Researcher: The target is a TusA family sulfurtransferase from a Tissierellia bacterium, and the binder is a nanobody.

Target sequence: MMEVDVRGLSCPEPVMQVAAAIRSGAEEIVVLLSEAHSVANVKNYAIEHGYRVREATKGFDYLLTLEK

Starting nanobody: QVQLQESGGGLVQAGGSLRLSCAASGNVSDILRVGWYRQAPGKERELVASISISGSTYYADSVKGRFTISRDNAKNTVYLQMNSLKPEDTAVYYCAALVLRGGIVDSGREEAWSYWGQGTQVTVSS

Predicted complex (target, then binder):
């Protein structure tokens, strides 16, 4: 399982770091994000690579759970 | 700072059940995941189960179907319900908390966990 914190990072860094976690072959990835546009980009990337995505919030932050 | 306090360990016969509790205090809002490790005599610590702030769970293969991890957000407490216990489950059980500020970490690695409880002994007699 991989935990990825990309809060405060600008495009394209959030997707690049999630891509690295996906390349590791993790079955589950939890991503913490601070920007709505990063959520959309990471979600689209994860779906393209065979992951299901669950969304949640934590205060002003966003949480994505990526599952194969 | 986060402090973790385990409770609920003890002696039980094979086939029995125990429920472990891990109460968290301090900067609890920083916690991304809480996990239970165990260490049997002469063995390395192993991750048994974990639960994220999103509710996502992990179970080691050796405990799937027998152990259930859950959380009570109001009490900042994570529970490990252990059913159908076997002598092989005998170990010191440690609660651990993962706090991450930037970067990527594999929560399967012991080094990823920032805070640890003191441990609680679980002994399963045959």
């Amino acid at each position: 399982m991989m935990e990825v914190d990309v809060r405060g990072l600008s495009c394209p860094e959030p997707v690049m770091q999630v891509a690295a976690a996906i390349r590791s072959g993790a079955e589950e990835i939890v991503v913490l994000l601070s920007e709505a546009h990063s959520v959309a980009n990471v979600k689209n990337y994860a779906i393209e690579h065979g992951y299901r995505v669950r969304e949640a919030t934590k205060g002003f932050d966003y949480l994505l759970t990526l599952e194969k | 700072q986060v402090q973790l306090q385990e409770s609920g360990g003890g002696l039980v016969q094979a086939g029995g059940s125990l429920r472990l509790s891990c109460a968290a205090s301090g900067n609890v809002s920083d916690i991304l995941r809480v996990g239970w490790y165990r260490q049997a005599p002469g063995k390395e610590r192993e991750l048994v189960a974990s639960i994220s702030i999103s509710g996502s769970t992990y179970y080691a293969d050796s405990v799937k179907g027998r152990f259930t991890i859950s959380r009570d957000n109001a009490k900042n407490t994570v529970y490990l319900q252990m059913n159908s216990l076997k002598p092989e489950d005998t170990a010191v059980y440690y609660c651990a908390a993962l706090v991450l500020r930037g970067g990527i970490v594999d929560s399967g690695r012991e080094e990823a966990w920032s805070y640890w409880g003191q441990g609680t002994q679980v002994t399963v007699s045959s």

How does it sit on the target?

Modeller: The structures and outcomes here are all computed predictions, with no experimental confirmation. Residues are numbered sequentially along each chain, without an antibody scheme.

CDR3 runs along the target's first strand, where binder G103, V105 and S107 form backbone-to-backbone hydrogen bonds with target D5, E3 and M1, respectively. Binder L98 and L100 lie against that strand, and I104 reaches target V4 and the helix residue Q17. In CDR1, R33 forms salt bridges with target E3 and E28, while S29 has a backbone hydrogen bond to target K58. CDR2 meets target M1, E28, K58, L63 and T65.

Researcher: Taking that as the current lead, what do the binder mutations Y58W and G102A do?

Modeller: The pair is predicted to be harmful. Binder Y58, in CDR2, rests against target M1, and G102, in CDR3, makes a backbone hydrogen bond to target D5. Both replacements add bulk, but the variant cannot be placed reliably, so neither can be singled out.

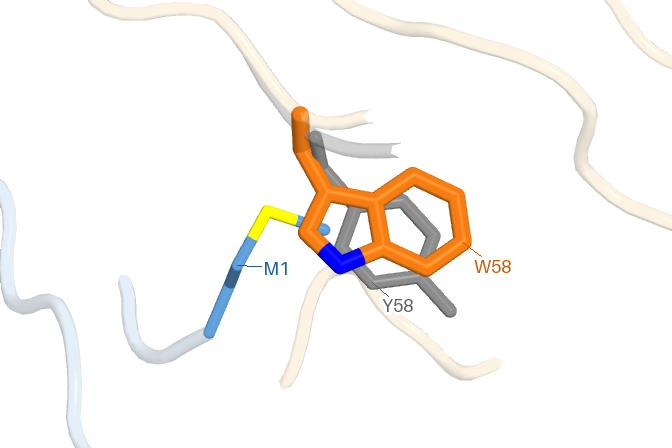
Y58W beside target M1, with the old side chain in gray, the new one in orange and the target in blue. These views use one predicted model apiece and draw its polar contacts as dashes; the text goes by what most predictions agree on, which may be fewer bonds.

Researcher: What about S56L, G103W and I104F?

Modeller: That variant is predicted to be strongly deleterious. Leucine lacks the hydroxyl with which binder S56 bonds to target E28, and aromatic rings may crowd CDR3 where it meets target V4, D5 and Q17. With no dependable pose, this remains inference.

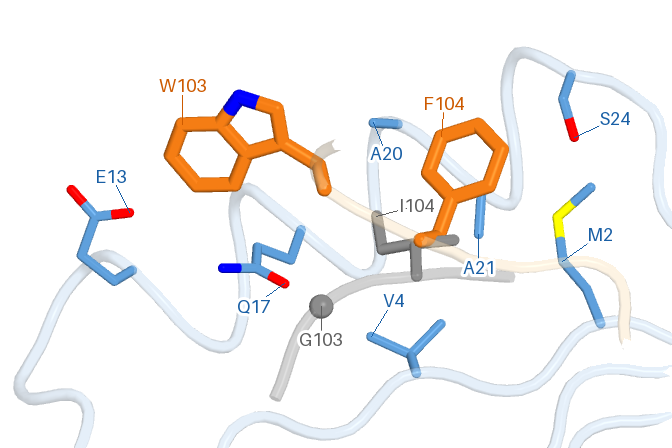
I104F and G103W near target V4, Q17 and A20.

Researcher: And S54T, L100I and G108P?

Modeller: Together they are predicted to be very harmful. Binder S54 hydrogen-bonds to target T65, L100 covers target E3, V4 and D5, and G108 grazes target M1. The new arrangement is uncertain, though branching near the backbone and a rigid proline could restrict the loops.

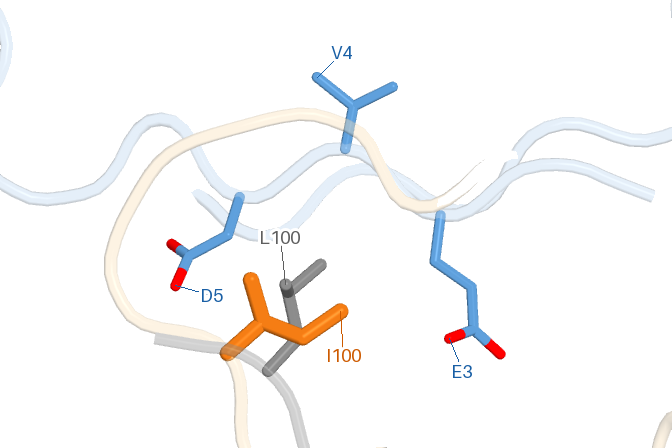
L100I alongside target E3, V4 and D5.

Researcher: How does Y58I fare alone?

Modeller: It is predicted to be neutral. Isoleucine still lies against target M1, suggesting that this hydrophobic contact needs no aromatic ring. Binder R33 loses its salt bridge to target E28 without evident net cost. The current lead keeps tyrosine.

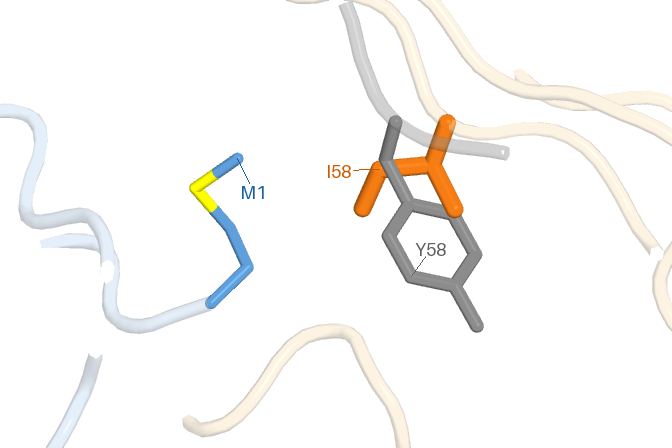
Y58I next to target M1.

Researcher: What does L32N do in CDR1?

Modeller: This mutation is predicted to be harmless, and the current lead stays unchanged. The binder's leucine only brushes the target's own L32, whereas asparagine hydrogen-bonds to target E3. That bond may merely repay the cost of taking polar groups out of water.

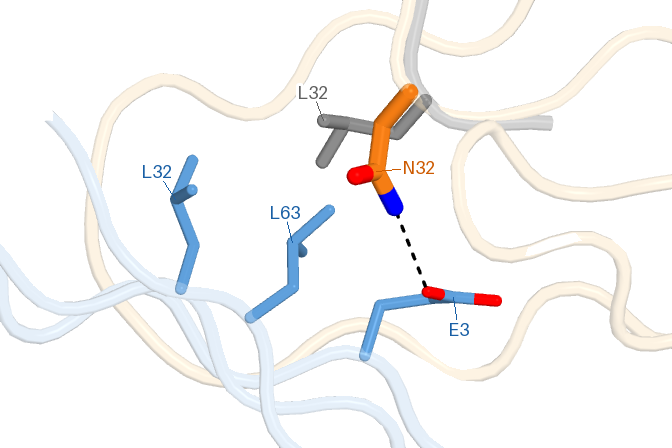
Binder L32N with target E3, L32 and L63.

Researcher: And I53V in CDR2?

Modeller: The effect is predicted to be neutral. Valine is a carbon shorter but sits against target K58 and L63 as isoleucine does, so the extra carbon seems dispensable. It is not carried forward.

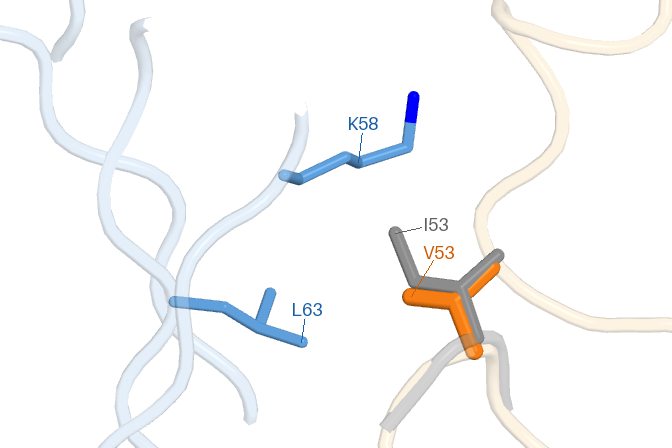
I53V beside target K58 and L63.

Researcher: What happens with S50D, Y58R and G102S?

Modeller: The combination is predicted to be deleterious. Binder S50 skims target M1 and Y58 leans on it, so the mutations put charges near a hydrophobic side chain. Serine might also constrain binder position 102, by target D5. No reliable placement emerges to separate these possibilities.

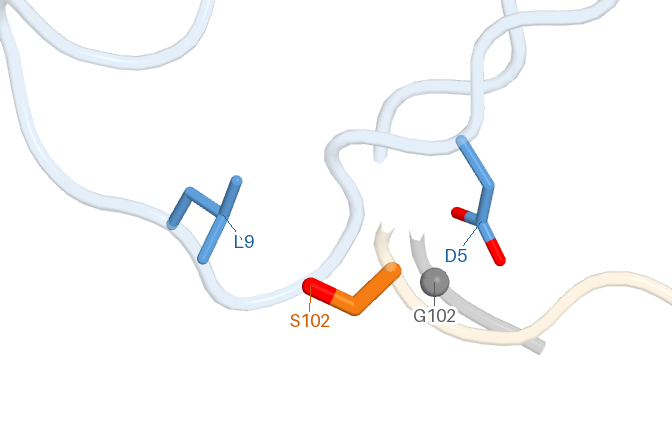
G102S near target D5 and L9.

Researcher: Suppose L32Y comes with S56G?

Modeller: That pairing is predicted to be harmful. A large ring replaces a side chain in slight contact with target L32, and glycine removes the hydroxyl that bonds to target E28. The pose is unresolved, and so is the cause.

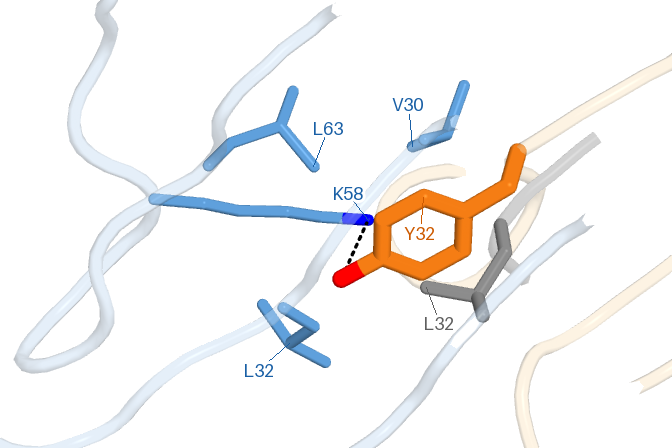
Binder L32Y among target V30, L32, K58 and L63.

Researcher: What about D106W by itself?

Modeller: Tryptophan here is predicted to be deleterious. Binder D106 lies against target M2, between CDR3 residues that pair with the target's backbone. A big ring might seem to suit methionine, yet the variant has no trustworthy pose. Aspartate's small size or its charge may matter.

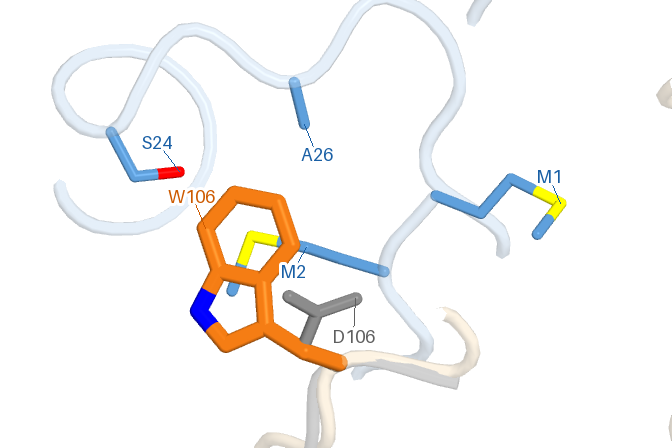
D106W with target M1, M2, S24 and A26.

Researcher: And T57Y, Y58N and D106E?

Modeller: These are predicted to be harmful as a group. Binder T57 hardly reaches target E28, while Y58 and D106 contact target M1 and M2, respectively. Asparagine gives up hydrophobic surface, and glutamate keeps the charge but adds length. The new contacts are uncertain, and any of the mutations could be responsible.

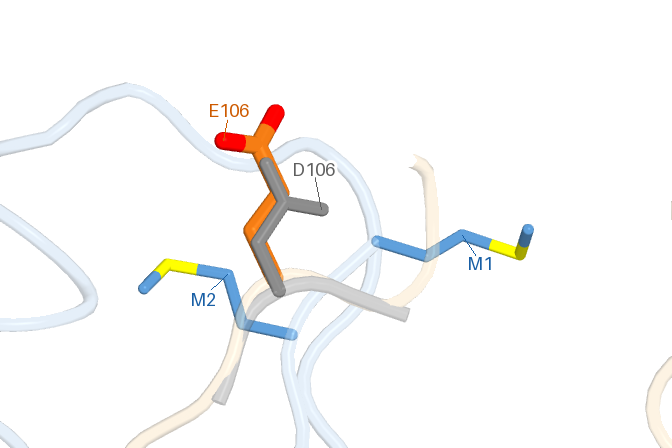
D106E beside target M1 and M2.

Researcher: What does G103Q do?

Modeller: Even alone, it is predicted to be severely deleterious. Binder G103 pairs with the backbone of target D5, and with glutamine the nanobody has no convincing placement. The position probably needs glycine's tiny size or unusual backbone angles, which also fits the variant containing G103W.

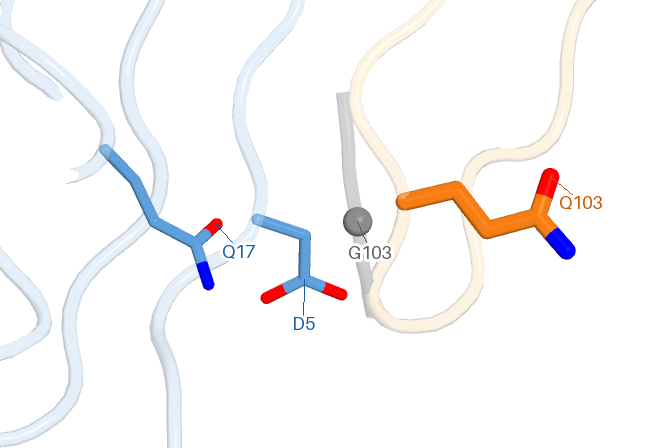
G103Q near target D5 and Q17.

Researcher: How about S56G with G108S?

Modeller: This variant is predicted to be beneficial and becomes the current lead. Binder position 56 trades its hydrogen bond to target E28 for faint contact with target E28 and R54. Position 108 still just grazes target M1, and binder V105 loses its packing against target E3. These contacts do not explain the gain, and neither mutation can take sole credit.

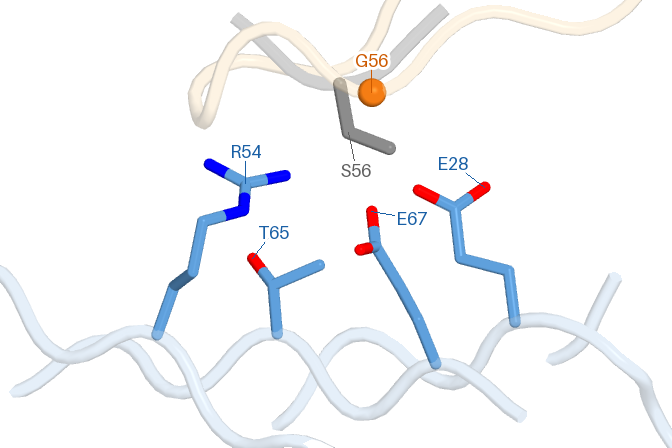
S56G with target E28, R54, T65 and E67.

Researcher: What does L32N do on this background?

Modeller: Here it is predicted to be harmful. Asparagine again replaces marginal contacts with a hydrogen bond to target E3, but binder S107 loses its own bond to that glutamate, and binder L100 stops packing against target V4. The polar side chains may be competing for the same partner.

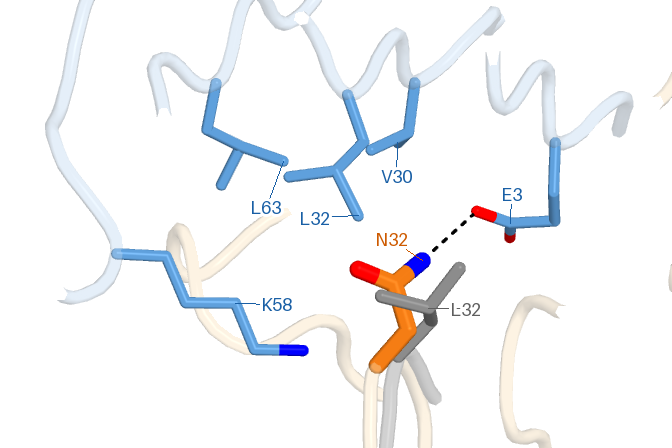
Binder L32N near target E3, V30 and L32.

Researcher: And L32I, I104D and V105F?

Modeller: The set is predicted to be highly deleterious. Binder L32 makes only light contacts, but I104 nestles against target V4 and Q17, and V105 pairs with the backbone of target E3. Burying a charge or crowding that pairing could be costly, though there is no reliable pose to show either.

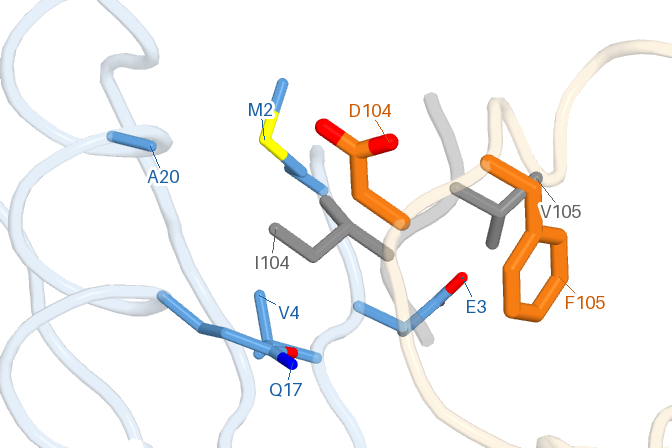
I104D and V105F by target E3, V4 and Q17.

Researcher: What about R101Y in CDR3?

Modeller: It is predicted to be strongly beneficial and joins the current lead. Arginine only skims target D5; tyrosine lightly touches target D5 and the loop residue R7. Elsewhere, binder S52 gains a hydrogen bond to target E28. Removing a positive charge near target R7 may relieve repulsion, but such modest contacts do not fully explain so large a gain.

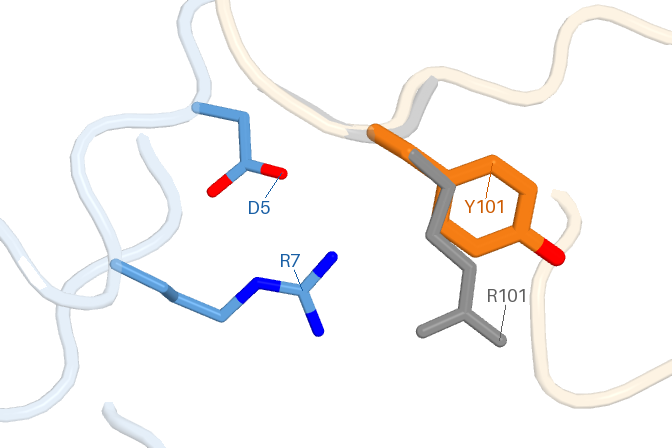
R101Y beside target D5 and R7.

Researcher: What happens with L32N, S107A and W113Y together?

Modeller: They are predicted to be helpful, and all enter the current lead. Binder L32, by now packed against target E3 and L32, gives way to an asparagine that merely brushes them. Binder A107 keeps the backbone pairing and packing with target M1 but loses serine's other hydrogen bonds to target M1 and E3. Position 113 has no lasting target contact either way. Binder S54 gains packing against target L63, while S52 loses its bond to target E28. The source of the benefit is unclear.

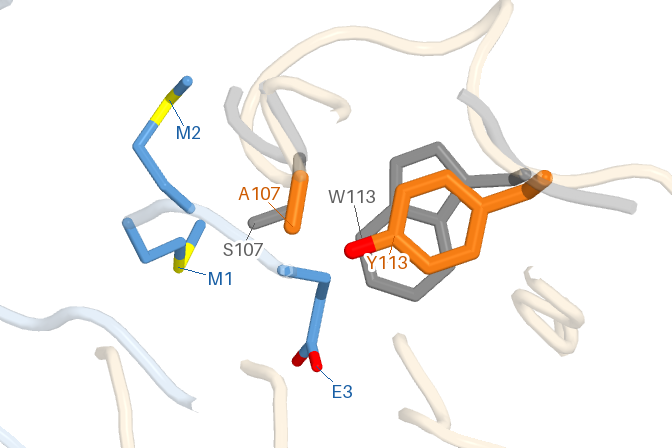
S107A and W113Y with target M1, M2 and E3.

Researcher: And T57N with A107V?

Modeller: This pair is predicted to be very harmful. Binder T57 has little contact with target E28, whereas A107 sits directly against target M1. Branched valine may be too bulky there, but the placement is uncertain and T57N could contribute.

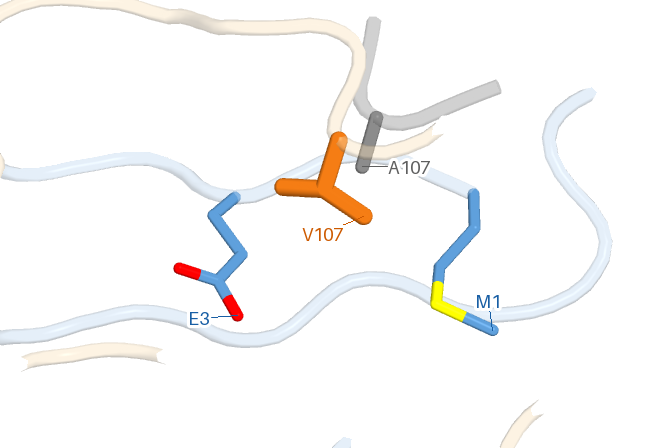
A107V near target M1 and E3.

Researcher: How do G56S, G102M and A107G fare?

Modeller: Their joint effect is predicted to be strongly deleterious. Binder S56 regains its hydrogen bond to target E28 and rests against it. However, M102 swaps the backbone hydrogen bond to target D5 for packing against target L9, and G107 keeps its backbone pairing with target M1 but loses the packing. The added contacts may not make up for a disturbed CDR3.

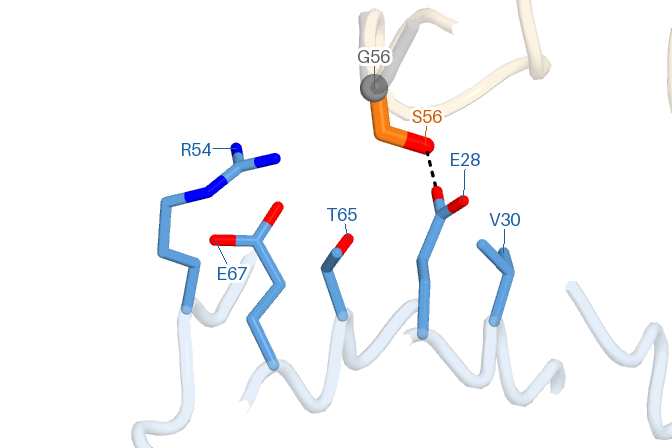
G56S among target E28, V30, R54 and T65.

Researcher: What does S114N do?

Modeller: It is predicted to be neutral and is not kept. Neither side chain at this CDR3 position consistently reaches the target. Binder S54 loses its packing against target L63, with little apparent consequence.

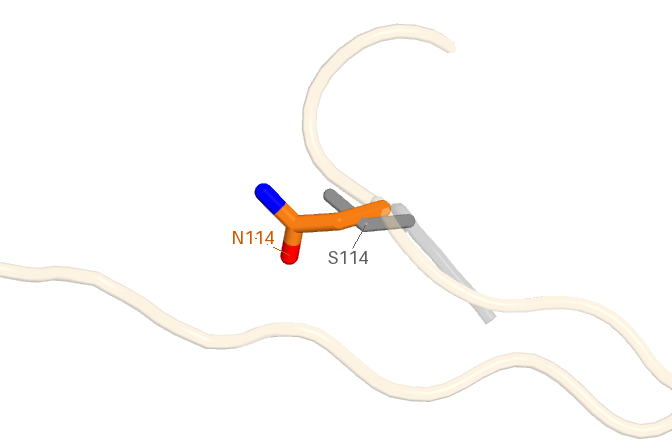
S114N, with no target residue close enough to be drawn.

Researcher: Which design comes out best overall?

Modeller: The one carrying L32N, S56G, R101Y, S107A, G108S and W113Y. It is predicted to be far better than the start, with a confidently modelled interface.

Its sequence: QVQLQESGGGLVQAGGSLRLSCAASGNVSDINRVGWYRQAPGKERELVASISISGGTYYADSVKGRFTISRDNAKNTVYLQMNSLKPEDTAVYYCAALVLYGGIVDASREEAYSYWGQGTQVTVSS

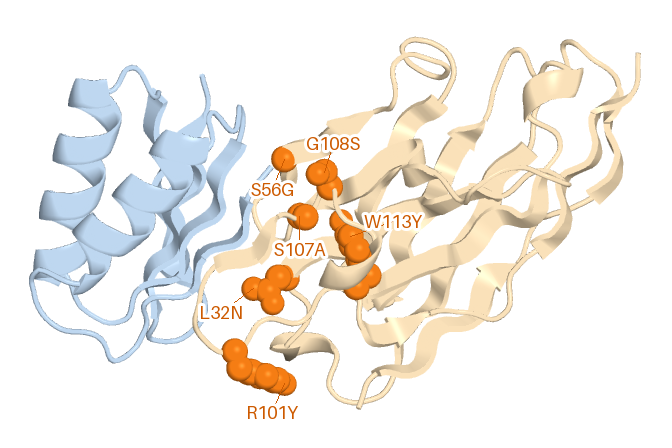
The whole final complex, with the target in pale blue, the binder in pale orange and the side chains that differ from the start as orange spheres.

Researcher: So what does this target want from a binder?

Modeller: The predictions favor a CDR3 that pairs with the backbone of target D5, E3 and M1 through binder positions 103, 105 and 107. Glycine at 103 and tyrosine at 101 have the clearest support. Glycine at 102, aspartate at 106 and alanine or serine at 107 also appear suitable, mostly from combined mutations. Aliphatic binder residues L98, L100, I104 and V105 supply the packing along the strand.

Beyond CDR3, the favored design sets binder R33 against acidic target E3 and E28, S29 by target K58 and S54 against target T65. Hydrophobic side chains suit binder position 53, as isoleucine or valine, and 58, as tyrosine or isoleucine.

The predictions disfavor variants that add bulk at binder positions 102 to 107 or put charges into hydrophobic contacts, and an extra side-chain hydrogen bond to target E3 or E28 is no dependable route to improvement.